The target is a DUF192 domain-containing protein: MRCITSFRTRLMSKLFQLGGYVGAMTFLAACSVYIPPAAAELAQEPLCIADHPHTITVEIADTYDSRARGLMFRESLAEHAGMLFRYQDDRPSSAGFWMYNTYLPLDIAYIGADNRIKAIIAMDPCPSIDPKRCPSYQPGVSYRSALEMNQGYFAKYNIGIGREIVACPQNK

Its site spans a largely hydrophobic N-terminal helix, an arginine-bearing helix, and nearby strands and loops rich in aromatic residues.

The starting design is a 77-residue minibinder with an N-terminal loop and three helices: QEILGDFEDDSNPLMALLRIEAVVEEVFLKEDEGWTLEQIEALLDEFLEEVKDSPHYEKYKKVVSNLKKALREIYSE

In silico complex, binder last:
Amino acid sequence: MRCITSFRTRLMSKLFQLGGYVGAMTFLAACSVYIPPAAAELAQEPLCIADHPHTITVEIADTYDSRARGLMFRESLAEHAGMLFRYQDDRPSSAGFWMYNTYLPLDIAYIGADNRIKAIIAMDPCPSIDPKRCPSYQPGVSYRSALEMNQGYFAKYNIGIGREIVACPQNK
Amino acid sequence: QEILGDFEDDSNPLMALLRIEAVVEEVFLKEDEGWTLEQIEALLDEFLEEVKDSPHYEKYKKVVSNLKKALREIYSE
């Protein structure tokens, strides 16, 4: 099978050779295929929602860097995949999220310390290179974690405010 | 994604990294849209003008210089 070198791979390879690019860069050894920063490895966990039959697989964002990057630059997200933003302390009701560098339409569910969904907001892509053009999506309530899913997920499965995040069943 | 609290004055080094990644992705998007080398280089110059007062300006200049060099090599092939 022949390797097809994309413009992205060619550009990033030349930037790497020049030694000046400090962004995340990963190449597959066999074809020098560039892997975008969004492919960085975060821990993954199962997440379950009361009265919801599907286990969601979440990447965990629990550091300043991982929460800031989030799902930026991602080109796809599987239906039952998402990102769970975790905090050590309660976040104020004005601490919003944004879609800077985010190409996927997303929903965010803001989750209280009681593990119940407090707010669900649809967020639209903001591909502008000027971050000042990207709106803030504030929950209007205090929260301890936030779950990002593909836009429309919560409505599709009738998951609303008050629904509890629960331990996933263990099967043998 | 979580909003960085000091993004507006460009003092946060993480924000500077994210802006560099955004510029690189914009180059990818404009190439996909069929922009010429001249048009892409003009976009990079506009970016440098926007960030000229940033404490990270020298880093942005280096990245744009390397981008232009790499682009010129690709387009000459």

All structures and binding effects here are computed predictions, with nothing measured experimentally. Every change is to the binder, and each variant is built on and compared with the current lead, initially the starting design.

## Variant 1

What follows from isoleucine in place of Phe28, arginine in place of Leu29 and isoleucine in place of Glu50?

Result: A predicted gain, and all three carry forward. Ile50 removes a negative charge beside target Asp130 and meets target Ile129, while Arg29 reaches target Tyr103. Either may help. Ile28 covers less of the target's N-terminal helix than phenylalanine.

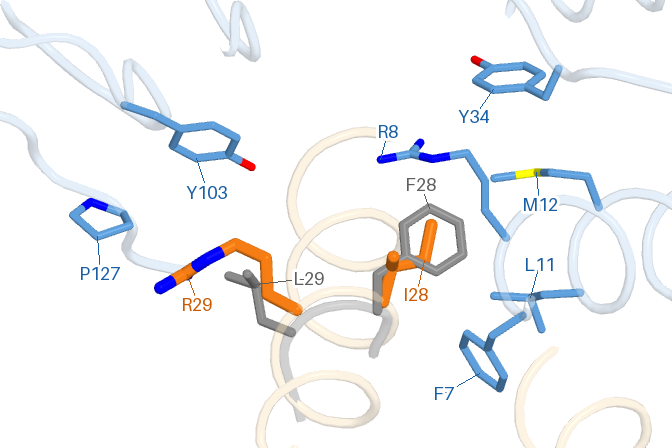
Isoleucine in place of Phe28 and arginine in place of Leu29 near target Phe7 and Tyr103, with old side chains gray, new ones orange and target residues blue. Throughout, dashed lines are the polar contacts of just the one model drawn; some don't hold up in repeat predictions, and the text doesn't count them.

## Variant 2

What about isoleucine in place of Glu2, tyrosine in place of Asn12 and leucine in place of Glu21?

Result: A large predicted loss. The binder cannot be placed reliably, plausibly because hydrocarbons cannot replace Glu2's salt bridges to target Arg67 and Arg91, or Glu21's to target Arg69.

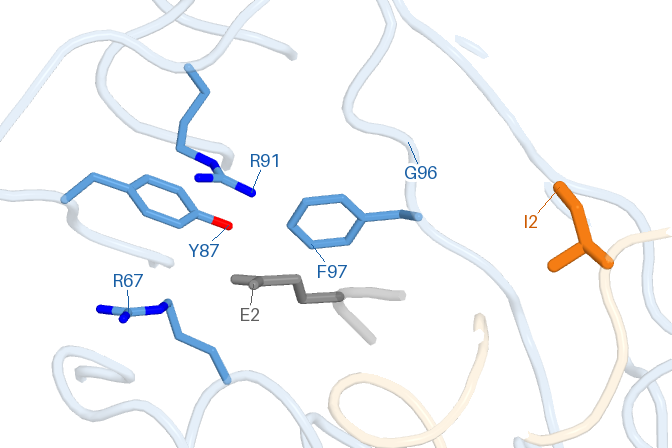
Isoleucine in place of Glu2, overlaid on the lead's pose, near target Arg67 and Arg91.

## Variant 3

How do asparagine in place of Gln1, proline in place of Met15, serine in place of Arg19 and aspartate in place of Glu21 fare?

Result: The predicted loss is large. Pro15 gives up methionine's contacts with target Trp98, Tyr100 and Pro131, and may disturb the binder's first helix. Asn1 and Asp21 still find polar partners.

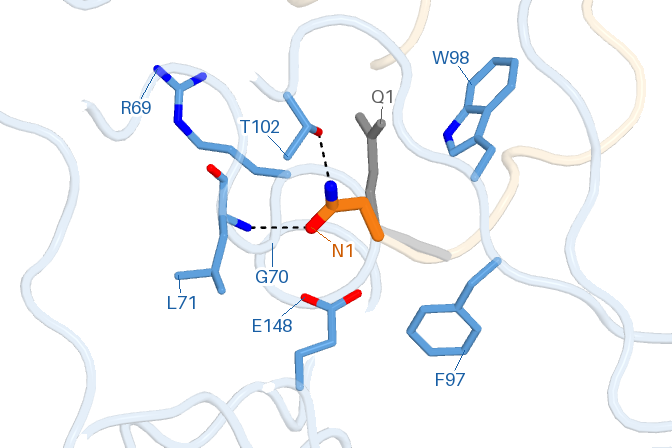
Asparagine in place of Gln1, near target Leu71 and Trp98.

## Variant 4

What comes of alanine in place of Asp6, arginine in place of Asn12, tyrosine in place of Arg19 and valine in place of Ala70?

Result: A predicted loss. Val70 touches more of the target, but Tyr19 meets target Tyr100 while binder Met15 loses it and target Pro131, suggesting that the new ring displaces the methionine.

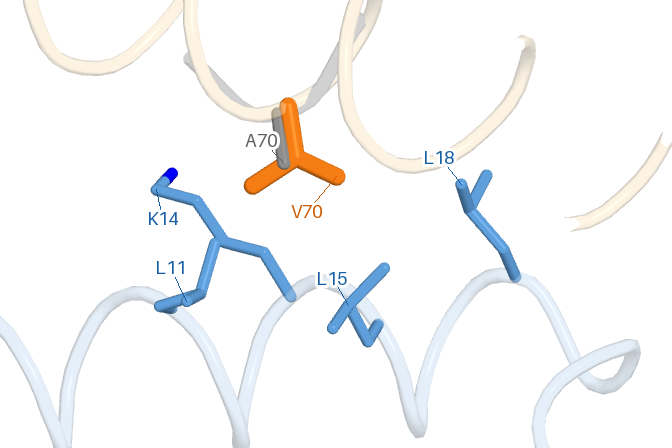
Valine in place of Ala70, near target Lys14 and Leu15.

## Variant 5

What happens with alanine in place of Leu18, tryptophan in place of Val24 and leucine in place of Glu31?

Result: They bring a predicted loss. Ala18 no longer reaches target Met72, which may outweigh Trp24's added contact with target Leu11 and Leu15.

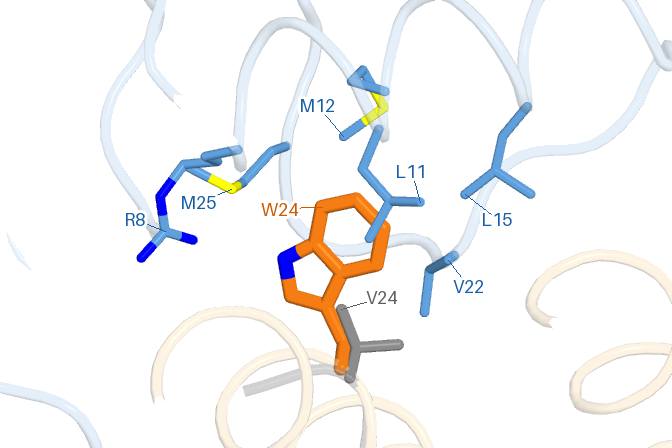
Tryptophan in place of Val24, near target Leu11, Met12 and Leu15.

## Variant 6

What about alanine in place of Ile3, serine in place of Asn12 and glycine in place of Ala22?

Result: A large predicted gain makes this the current lead. Ala3 keeps the backbone hydrogen bond to target Gly96, and binder Gln1 shifts to hydrogen-bond with target Leu71's backbone. Smaller side chains may ease the fit, but the contacts do not explain so large an effect.

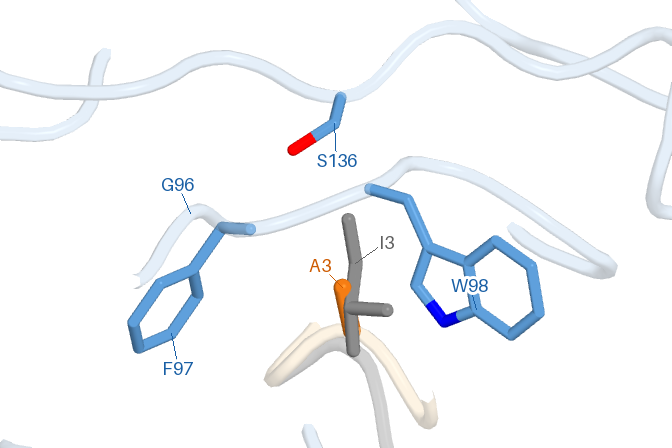
Alanine in place of Ile3, near target Gly96 and Trp98.

## Variant 7

How do isoleucine in place of Leu14, threonine in place of Leu18 and aspartate in place of Glu73 fare?

Result: The outcome is a predicted loss. The shorter Asp73 loses the salt bridge to target Lys14, a possible cause, while Ile14 and Thr18 keep their predecessors' partners.

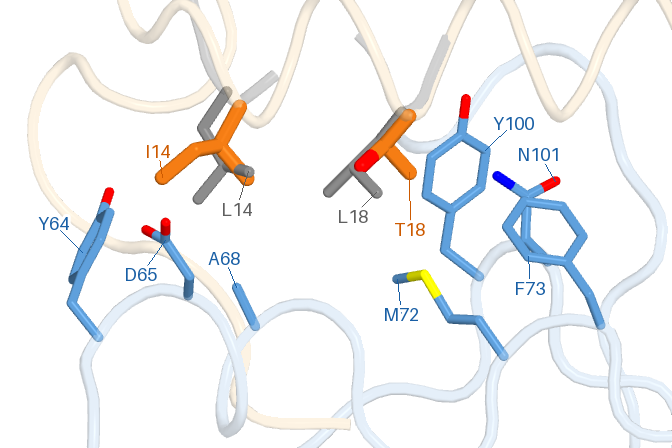
Threonine in place of Leu18 and isoleucine in place of Leu14, near target Met72 and Tyr64.

## Variant 8

What follows from threonine in place of Ile28, tyrosine in place of Arg29 and methionine in place of Glu73?

Result: A large predicted loss, with no dependable binding geometry. Threonine may be too small and polar for target Phe7 and Leu11, and methionine cannot form a salt bridge with target Lys14.

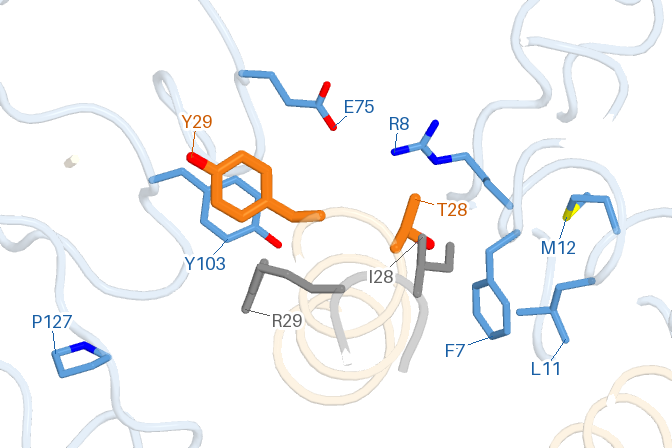
Threonine in place of Ile28 and tyrosine in place of Arg29, with target Phe7 and Tyr103.

## Variant 9

What comes of isoleucine in place of Val24, threonine in place of Val51 and phenylalanine in place of Tyr75?

Result: The prediction is essentially unchanged, so the current lead stays. Ile24 and Phe75 only graze the target, and position 51 makes no lasting contact either way.

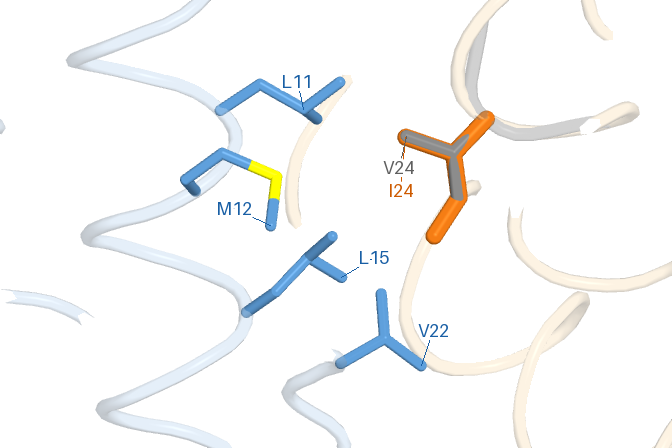
Isoleucine in place of Val24, near target Met12.

## Variant 10

What happens with asparagine in place of Asp6, threonine in place of Val51 and isoleucine in place of Lys69?

Result: A predicted draw, and nothing is kept. Ile69 rests against target Leu18 as lysine does, while Asn6 and Thr51 have no consistent target partner.

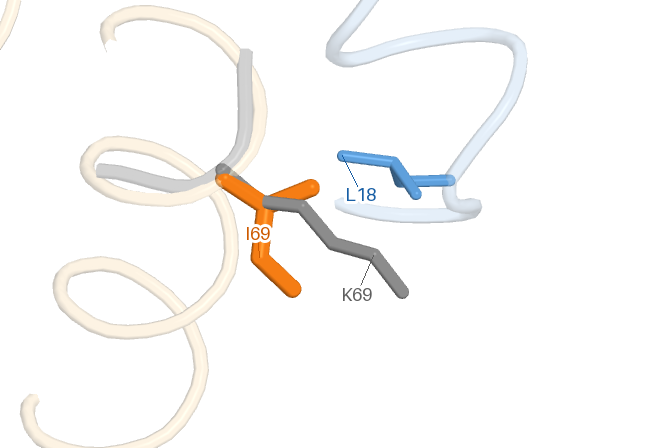
Isoleucine in place of Lys69, beside target Leu18.

## Variant 11

What about methionine in place of Leu17, aspartate in place of Glu21 and lysine in place of Ile74?

Result: Predicted binding is about level, and the current lead stands. Asp21 preserves the salt bridge to target Arg69. Lys74 retains only target Phe7 among isoleucine's partners, without evident net cost.

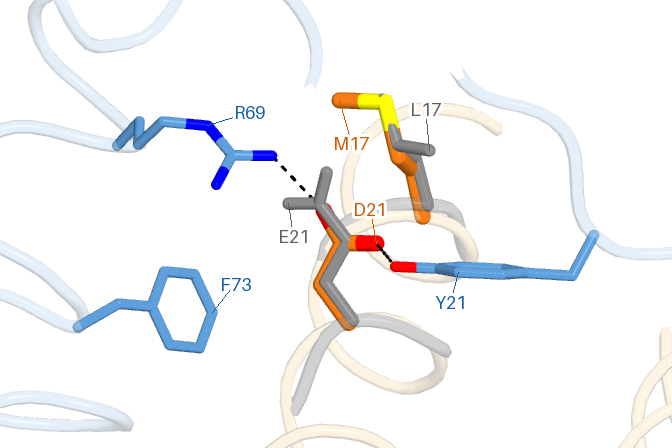
Aspartate in place of Glu21 and methionine in place of Leu17, near target Tyr21 and Arg69.

## Variant 12

How do proline in place of Leu4, glutamate in place of Gly5, isoleucine in place of Val24 and alanine in place of Glu26 fare?

Result: A predicted gain carries all four forward. Glu5's backbone hydrogen-bonds to target Tyr64, binder Glu2 regains its salt bridge to target Arg91, and Ile24 meets target Val22. Adding proline and removing glycine may steady the loop.

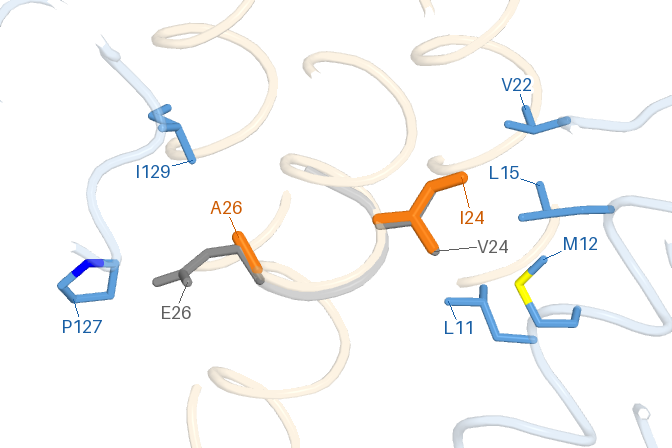
Isoleucine in place of Val24 and alanine in place of Glu26, near target Val22 and Ile129.

## Variant 13

What follows from tryptophan in place of Leu18, tyrosine in place of Leu43 and asparagine in place of Ile50?

Result: Together they give a large predicted loss. Trp18 adds contacts with target Ala68 and Arg69, but its bulk may dislodge binder Gln1, which leaves target Gly70 and Leu71. Polar Asn50 also loses target Ile129.

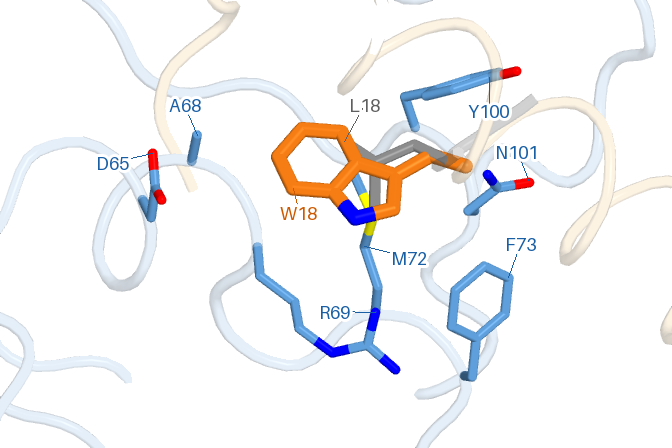
Tryptophan in place of Leu18, near target Arg69 and Met72.

## Variant 14

What comes of isoleucine in place of Gln1, alanine in place of Glu21 and tyrosine in place of Phe47?

Result: A large predicted loss. Ile1 lacks glutamine's hydrogen bonds to target Leu71, Trp98, Thr102 and Glu148, and Ala21 cannot pair with target Arg69. Both probably contribute.

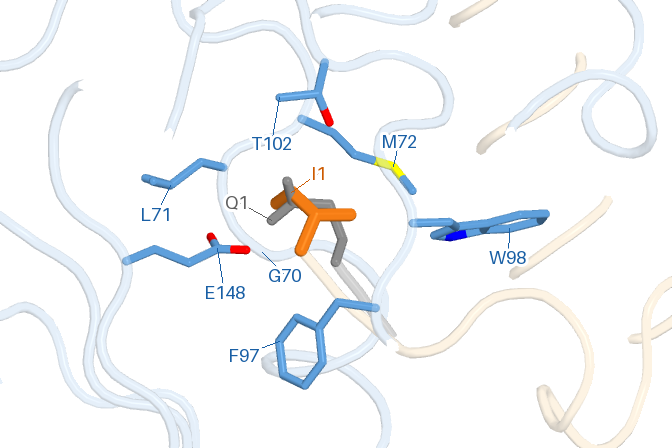
Isoleucine in place of Gln1, near target Trp98 and Thr102.

## Variant 15

What happens with tyrosine in place of Phe7, phenylalanine in place of Ile28, arginine in place of Glu31 and glutamine in place of Glu77?

Result: The prediction hardly moves, and none is kept. Tyr7 retains target Trp98, Phe28 adds target Met12, and Gln77 trades salt bridges for a hydrogen bond to target Arg10.

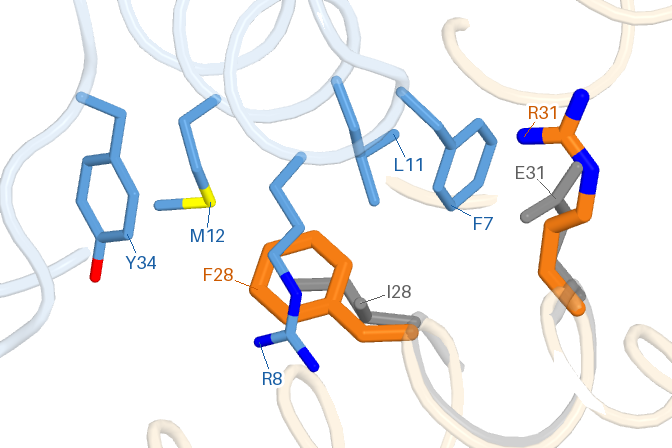
Phenylalanine in place of Ile28 and arginine in place of Glu31, near target Phe7 and Met12.

## Variant 16

What about lysine in place of Phe7, glutamate in place of Leu17 and glutamine in place of Glu21?

Result: A predicted tie leaves the current lead standing. Gln21 loses the salt bridge to target Arg69, but Glu17 forms one, apparently compensating. Lys7 still touches target Trp98.

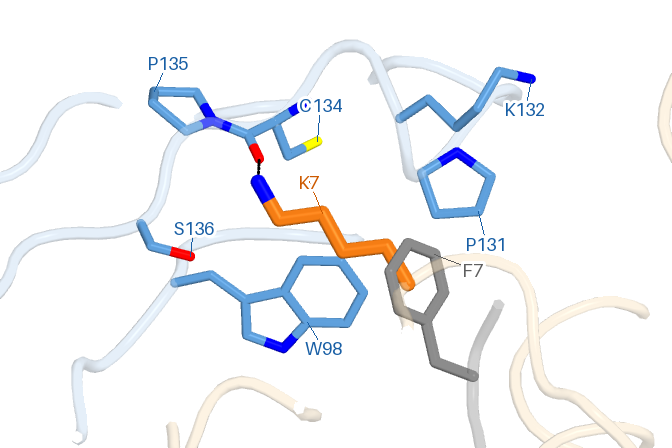
Lysine in place of Phe7, near target Trp98 and Cys134.

## What the predictions favor

The best design is variant 12, which includes the changes of variants 1 and 6 and shows a large predicted gain over the start, with a confidently modelled interface: QEAPEDFEDDSSPLMALLRIEGVIEAVIRKEDEGWTLEQIEALLDEFLEIVKDSPHYEKYKKVVSNLKKALREIYSE

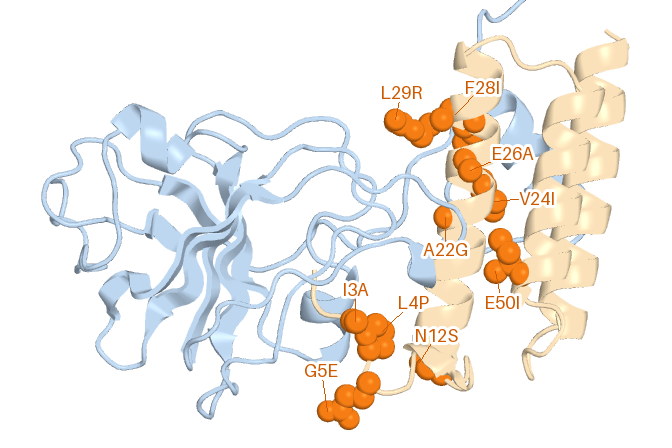
The final complex, with the target pale blue, the binder pale orange and side chains differing from the start as orange spheres.

Because changes come in groups, individual roles are inferred. In the binder's loop, the predictions favor a hydrogen-bonding glutamine at position 1, an acid at 2 for target Arg67 and Arg91, and a small residue at 3.

Along the binder's helices, they favor medium-sized hydrophobic side chains: Met15 against target Trp98 and Tyr100, Leu18 against target Met72, and Ile50 against target Ile129. Position 28 accepts isoleucine or phenylalanine against target Phe7 and Leu11. An acid at 21, or perhaps 17, suits target Arg69, and Glu73 suits target Lys14.

The predictions argue against removing those acids without a substitute, and against proline at 15, very small or bulky residues at 18, and polar residues at 28 or 50.